Q: The starting design is an 83-residue minibinder against an ImmA/IrrE family metallo-endopeptidase from Jatrophihabitans.

Target: MTSRSSTRHPLGSTPGIAAPYDPWADLRLNWPHVKVVIERMTGDLLGEVRDDGQVIALRADTSAAQRRCTLTHELVHLERGILDCGPWLQREESLVHAEASLRLIPLASLVEAIRALGGADDPAALAQWLEVDSETLAVRLSRMTSAERRMLRRSLARQAPLWSVA

Binder: MKKGKAYRNLLKRYKLLGKLLRERGVEIEEDLEEFLEEVEEELEELGEEELSELTQDYYKSFSSEELKEMMKHLKKAIKKEEQ

Co-folded model of the target and the binder:
Amino acid sequence: MTSRSSTRHPLGSTPGIAAPYDPWADLRLNWPHVKVVIERMTGDLLGEVRDDGQVIALRADTSAAQRRCTLTHELVHLERGILDCGPWLQREESLVHAEASLRLIPLASLVEAIRALGGADDPAALAQWLEVDSETLAVRLSRMTSAERRMLRRSLARQAPLWSVA
Amino acid sequence: MKKGKAYRNLLKRYKLLGKLLRERGVEIEEDLEEFLEEVEEELEELGEEELSELTQDYYKSFSSEELKEMMKHLKKAIKKEEQ
């Protein structure tokens, strides 16, 4: 399996293949009026939208992958608009996290990561390859549709020996 | 700014909720229905695409009472963005 995929460049390095989603580029292009501040935070907060959508604060003591995921999460909030969610707050946050995970991890990226690593049994290695935090990967995998799972299996099976299909 | 991504997203969600209630045969309060007509006209003028399948499935899981309540919140948010 990996021997056939290893003759190809990683995701985003081949002409005609879209570059991975970059929330910093998205911010510059689509949200030029929004200021990002990186600061120390207490508790478990990784980021938030402030000042009626004019500021995104990101936690300083995080990895680049964590900040990439957190910025994406906050941009999805901005794209959805400021809304008083009331009793739906938790469900809205879950949806935002799921939308961010889809943006950060297209199905094709997941296929390429699994091929490059020779399997999917090491979530930490997958997350590192995909440049996402572990929570974002977990959300992406848990929210896969049946159609996506079938497409994933088919994409990976194209490289498998015939006798491996059961 | 009124025609930015947030404004368009709020409009699309409002329309989706109205569509779901209509499909369920649930009556929508007159003020919300009048605003729905305005939203539908504006989205047609803007040429906006449908919301993601993920978002559509999310709102399909809401009860009709929850959809009505959220339409009220969305209307407030849309009006605020218009200011």
């Amino acid at each position: 399996m990996t021997s056939r995929s290893s003759t190809r460049h990683p995701l985003g390095s081949t002409p005609g293949i879209a570059a991975p989603y970059d929330p910093w580029a998205d911010l510059r292009l689509n949200w030029p009026h929004v200021k990002v501040v990186i600061e120390r935070m207490t508790g478990d907060l990784l980021g938030e939208v402030r000042d009626d959508g004019q500021v995104i604060a990101l936690r300083a003591d995080t990895s680049a992958a964590q900040r990439r995921c957190t910025l994406t999460h906050e941009l999805v909030h901005l794209e959805r608009g400021i809304l008083d969610c009331g009793p739906w707050l938790q469900r809205e946050e879950s949806l935002v996290h799921a939308e961010a995970s889809l943006r950060l991890i297209p199905l094709a990226s997941l296929v390429e990561a699994i091929r490059a690593l020779g399997g999917a049994d090491d979530p930490a290695a997958l997350a590192q390859w995909l440049e996402v935090d572990s929570e974002t990967l977990a959300v992406r995998l848990s929210r896969m549709t049946s159609a996506e799972r079938r497409m994933l299996r088919r994409s990976l099976a194209r490289q498998a020996p015939l006798w491996s299909v059961a | 700014m009124k025609k930015g991504k947030a404004y368009r997203n709020l409009l699309k969600r409002y329309k989706l909720l109205g569509k779901l209630l209509r499909e369920r045969g649930v009556e929508i309060e007159e003020d919300l229905e009048e605003f729905l007509e305005e939203v539908e006209e504006e989205l047609e003028e803007l040429g906006e695409e449908e919301l993601s399948e993920l978002t559509q499935d999310y709102y399909k899981s809401f009860s009709s009472e929850e959809l009505k309540e959220m339409m009220k919140h969305l209307k407030k948010a849309i009006k605020k963005e218009e200011q």

How does it sit?

A: Every structure and binding outcome here is predicted by a model, not measured. The binder's first helix lies against target R80 and G81, with R13 forming a salt bridge to target E92. On helix 3, L54 and Y58 cover the target helix running from R91 to L102. Binder F62, M70 and H73 gather around target W88, while binder E66 and K80 pair with target R91 and D52, respectively.

Q: What does L17V do?

A: Predicted affinity is higher, and this mutant becomes the baseline. Neither side chain at this helix 1 position keeps contact with the target, and binder Y59 loses its hydrogen bond to target E92, so the contacts don't explain the gain.

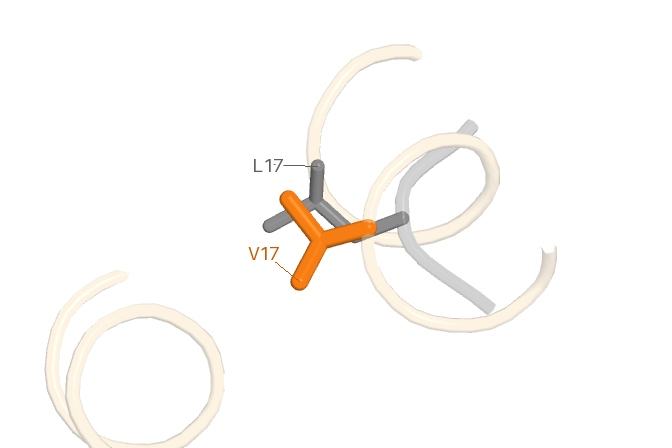
L17V, with the old side chain gray and the new one orange; target residues, blue in close-ups, are too distant to appear. Only one of the repeated predictions is pictured each time, with dashes for its possible hydrogen bonds; the text follows the consensus of the predictions, so the two can differ.

Q: How about Y58R with Y59W?

A: The calculation strongly disfavors the pair. In the baseline, Y58 rests against target R91, E92 and L95 and hydrogen-bonds to E92, while Y59 only grazes target R80. The mutant has no reliable placement. Arginine may be unwelcome beside target R91, but the two mutations can't be judged separately.

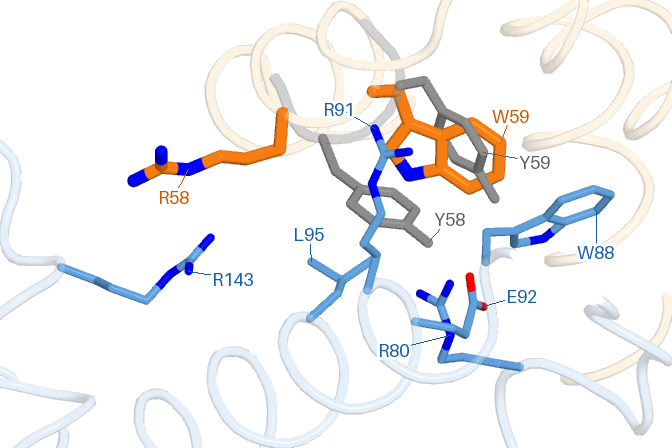
Y58R and Y59W overlaid on the baseline pose, near target R80, R91, E92 and L95.

Q: And F62Q with M70S?

A: This mutant is predicted to bind far more weakly. Loop residue F62 and helix 4 residue M70 both touch target W88, and F62 also meets target R91. Polar replacements plausibly strip the tryptophan of its hydrophobic cover, though the modelled complex is too uncertain to show it.

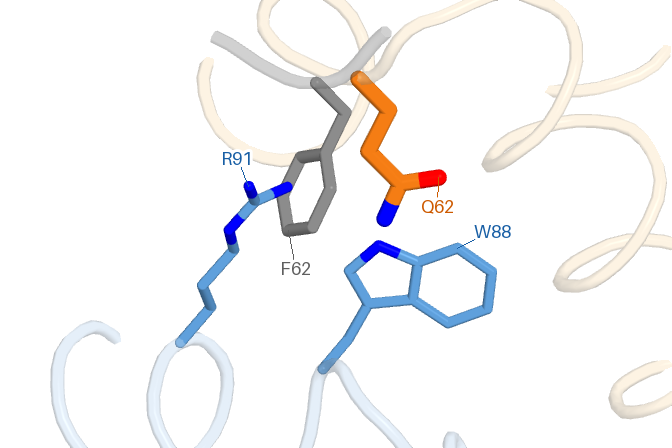
F62Q beside target W88 and R91.

Q: What happens with L10A and T55M?

A: There is a large predicted loss, with no dependable pose. Alanine shortens the leucine that lies on target G81, and methionine lacks the hydroxyl that bonds to target E99. Either could be responsible.

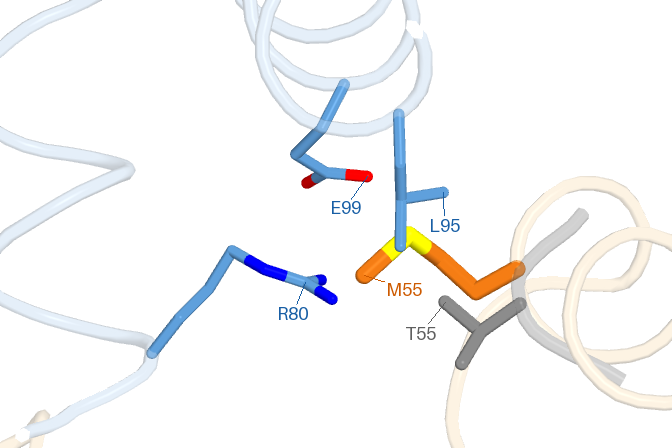
T55M with target R80, L95 and E99.

Q: What about E66F alone?

A: Predicted affinity is much lower, and the binder's position becomes uncertain. Phenylalanine cannot replace the salt bridge from helix 4 to target R91, which suggests that the negative charge matters here.

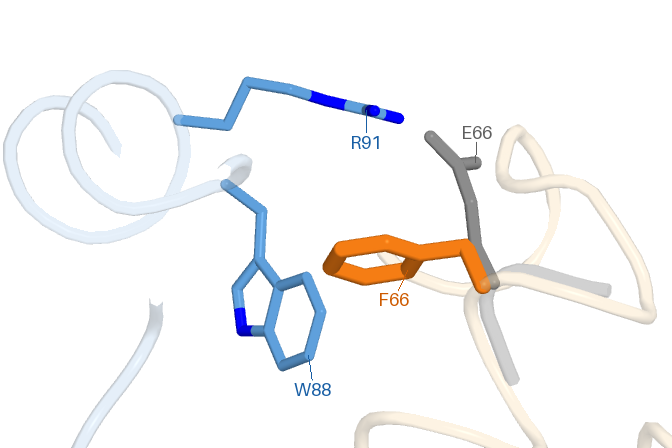
E66F superimposed on the baseline pose, beside target W88 and R91.

Q: How do R13H and Y58W fare?

A: They are heavily disfavored by the calculation. H13 keeps the hydrogen bond to the backbone of target R80 but gives up the salt bridge to target E92. W58 still covers target R91, E92 and L95, yet bonds to the R91 backbone instead of E92. Both mutations thus remove polar partners of E92, a likely cost despite new contacts elsewhere.

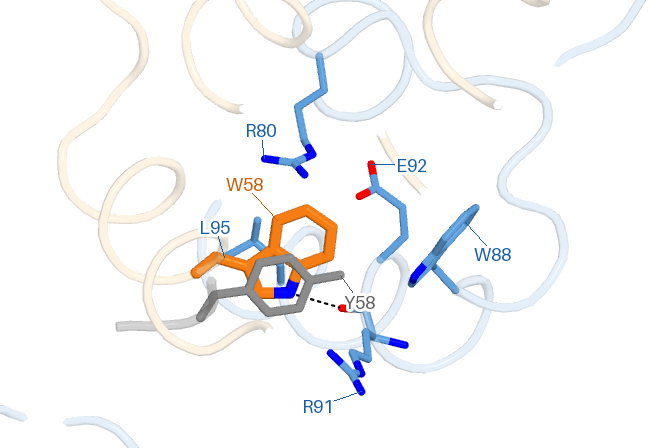
Y58W among target R91, E92 and L95.

Q: And K5H with R13E?

A: Weaker binding is predicted. Binder position 5 shifts from target E79 to W31. E13 forms a salt bridge with target R80, relieving a like-charge pairing, but loses the bond to its backbone and the bridge to target E92. Binder F62 also leaves target W88. Arginine's contacts may be worth more than the repulsion costs.

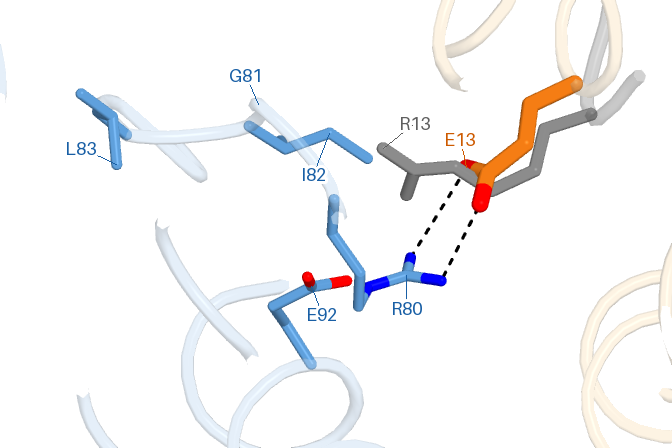
R13E near target R80, G81 and E92.

Q: What comes of A6P with E48D?

A: It gives a predicted gain, and both mutations join the baseline. A6 only brushes target L78 through G81, whereas P6 sits against target W31. Proline's ring often stacks well on aromatic side chains, which may help here. Binder loop position 48 has no lasting target contact either way, but its contribution can't be excluded.

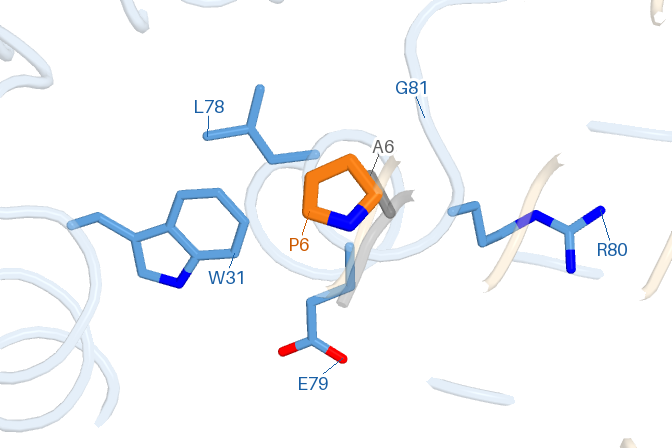
A6P with target W31 and L78 through G81.

Q: What about E66W and K80H?

A: The mutant is predicted to bind much more weakly. W66 trades the salt bridge with target R91 for packing against target W88, and H80 holds target D52 by a hydrogen bond in place of a salt bridge. Binder Y58 also loses contacts with target E92. As with E66F, an aromatic ring seems a poor substitute for the charge, though K80H may share the blame.

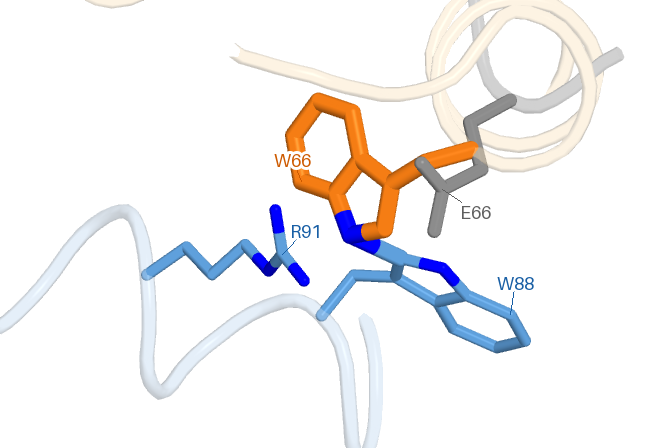
E66W beside target W88 and R91.

Q: How does P6M do?

A: It brings a large predicted loss. Methionine contacts target E79 and G81 instead of W31, while binder N9 and L10 lose their packing against target R80 and G81. The longer side chain may disturb how helix 1 sits, and this single mutation supports a role for the proline.

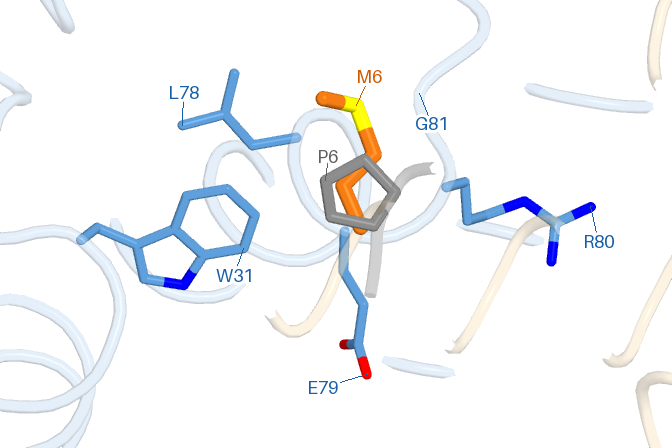
P6M near target W31, E79 and G81.

Q: And P6Y with L10H?

A: Predicted affinity falls sharply. The proline on target W31 and the leucine on target G81 both give way to more polar aromatic residues. They may fit poorly, but no trustworthy pose shows how.

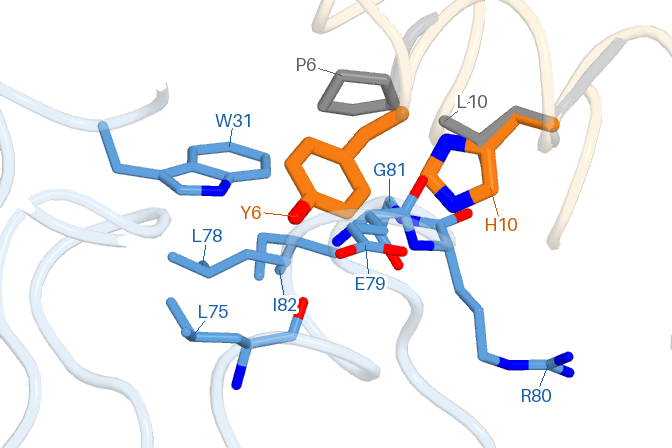
P6Y and L10H placed on the baseline pose, near target W31, R80 and G81.

Q: What do T55R and Y58E do?

A: The calculation disfavors them. R55 loses the hydrogen bond to target E99 and finds no stable partner, while E58 retains only target L95. Binder L54 also slips off target L95 and E99. Although the new charges look complementary to target E99 and R91, neither salt bridge forms.

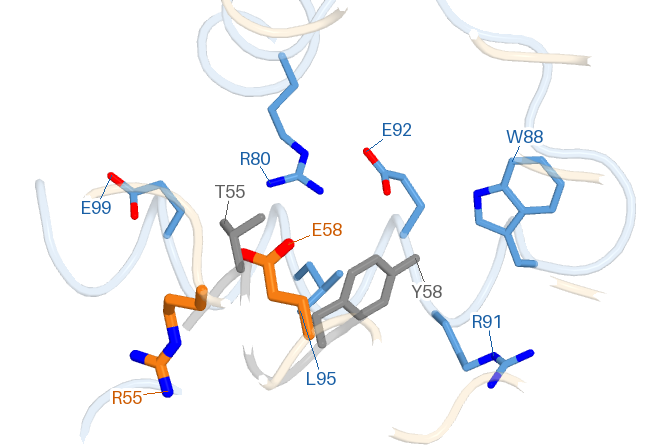
T55R and Y58E with target R91, E92, L95 and E99.

Q: How about G4K with Y58N?

A: Predicted affinity is lower. Binder loop position 4 has no consistent target contact before or after. N58 touches target L95 but no longer R91 or E92, so it probably lacks tyrosine's reach, although the mutation isn't isolated.

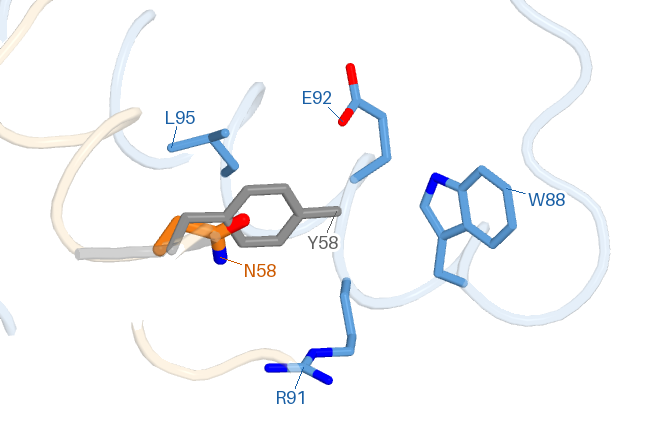
Y58N beside target W88, R91, E92 and L95.

Q: And K5Q with A77L?

A: Far weaker binding is predicted, without a clear placement. In the baseline, K5 just skims target E79, and A77 on helix 4 is at the edge of target I82 and L83. Leucine might crowd that loop, but such faint contacts leave the cause open.

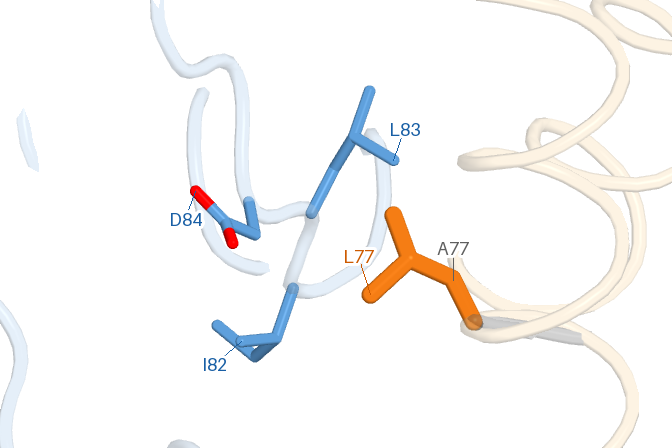
A77L overlaid on the baseline pose, by target I82, L83 and D84.

Q: What happens with D31E and T55Q?

A: This mutant is predicted to bind more tightly and becomes the baseline. Threonine bonds only to target E99, whereas the longer glutamine, whose amide both donates and accepts hydrogen bonds, links target E99 and R80. Binder Y59 also gains a bond to target R80, and binder N9 one to the target E79 backbone. This network is the likelier explanation, since binder position 31 on helix 2 holds no target contact, but neither mutation appears alone.

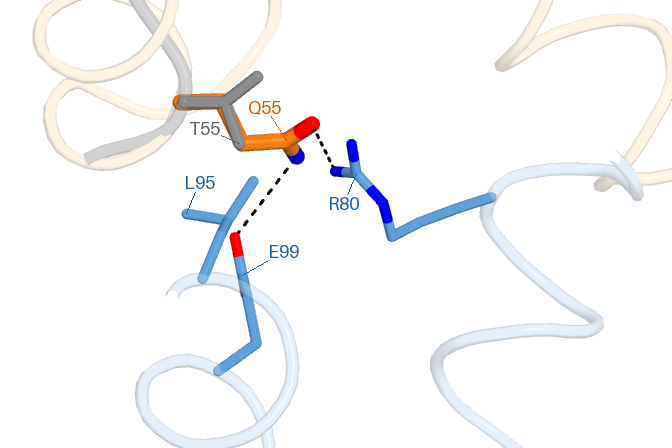
T55Q with target R80, L95 and E99.

Q: What about R13Q with L54K?

A: The predicted loss is large, and no convincing pose emerges. Glutamine cannot supply arginine's salt bridge to target E92, and lysine puts a charge where leucine lies against target L95, A98 and E99. Both are plausible costs.

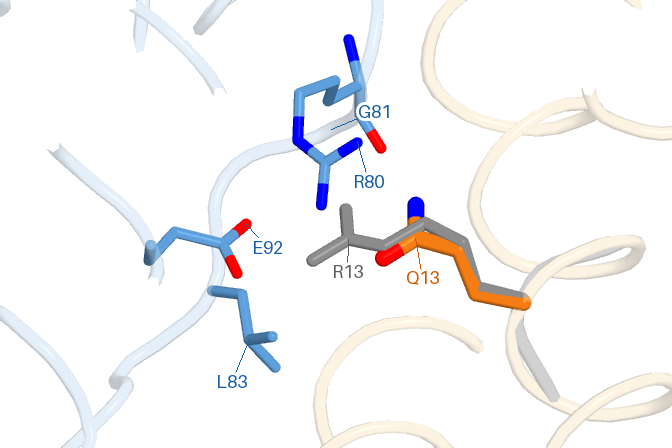
R13Q superimposed on the baseline pose, near target R80, G81, L83 and E92.

Q: Which design comes out best overall?

A: The one carrying A6P, L17V, D31E, E48D and T55Q. Its predicted affinity is much higher than the starting design's, and its interface is modelled with confidence.

Final sequence: MKKGKPYRNLLKRYKLVGKLLRERGVEIEEELEEFLEEVEEELEELGDEELSELQQDYYKSFSSEELKEMMKHLKKAIKKEEQ

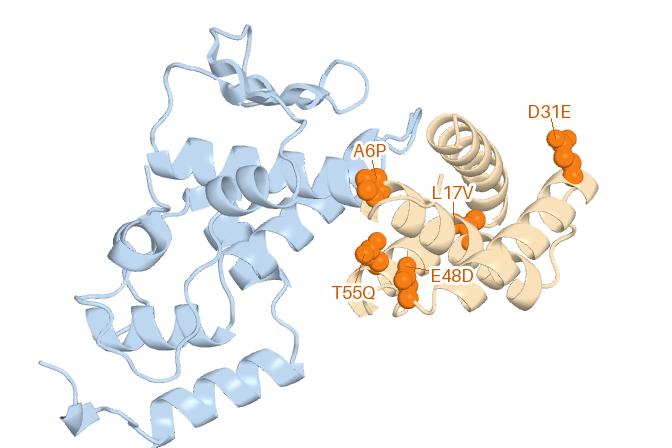
The final complex, with the target pale blue, the binder pale orange and the mutated side chains as orange spheres.

Q: So what does this target want from a binder?

A: The predictions favor hydrophobic packing bordered by specific polar pairs. On helix 1, that means proline at 6 against target W31, leucine at 10 on target G81, and arginine at 13 reaching target E92 and the R80 backbone. On helix 3, they favor leucine at 54 over target L95 and A98, glutamine at 55 between target R80 and E99, and tyrosine at 58 both packing and bonding to target E92. Binder F62 and M70 supply nonpolar cover for target W88, while an acid at 66 and lysine at 80 pair with target R91 and D52.

The calculation disfavors trading those salt bridges for aromatic rings, making the hydrophobic contacts polar, or replacing binder P6, R13 or Y58. At the interface, the evidence is cleanest for binder positions 6 and 66; the other preferences are inferred from paired mutations.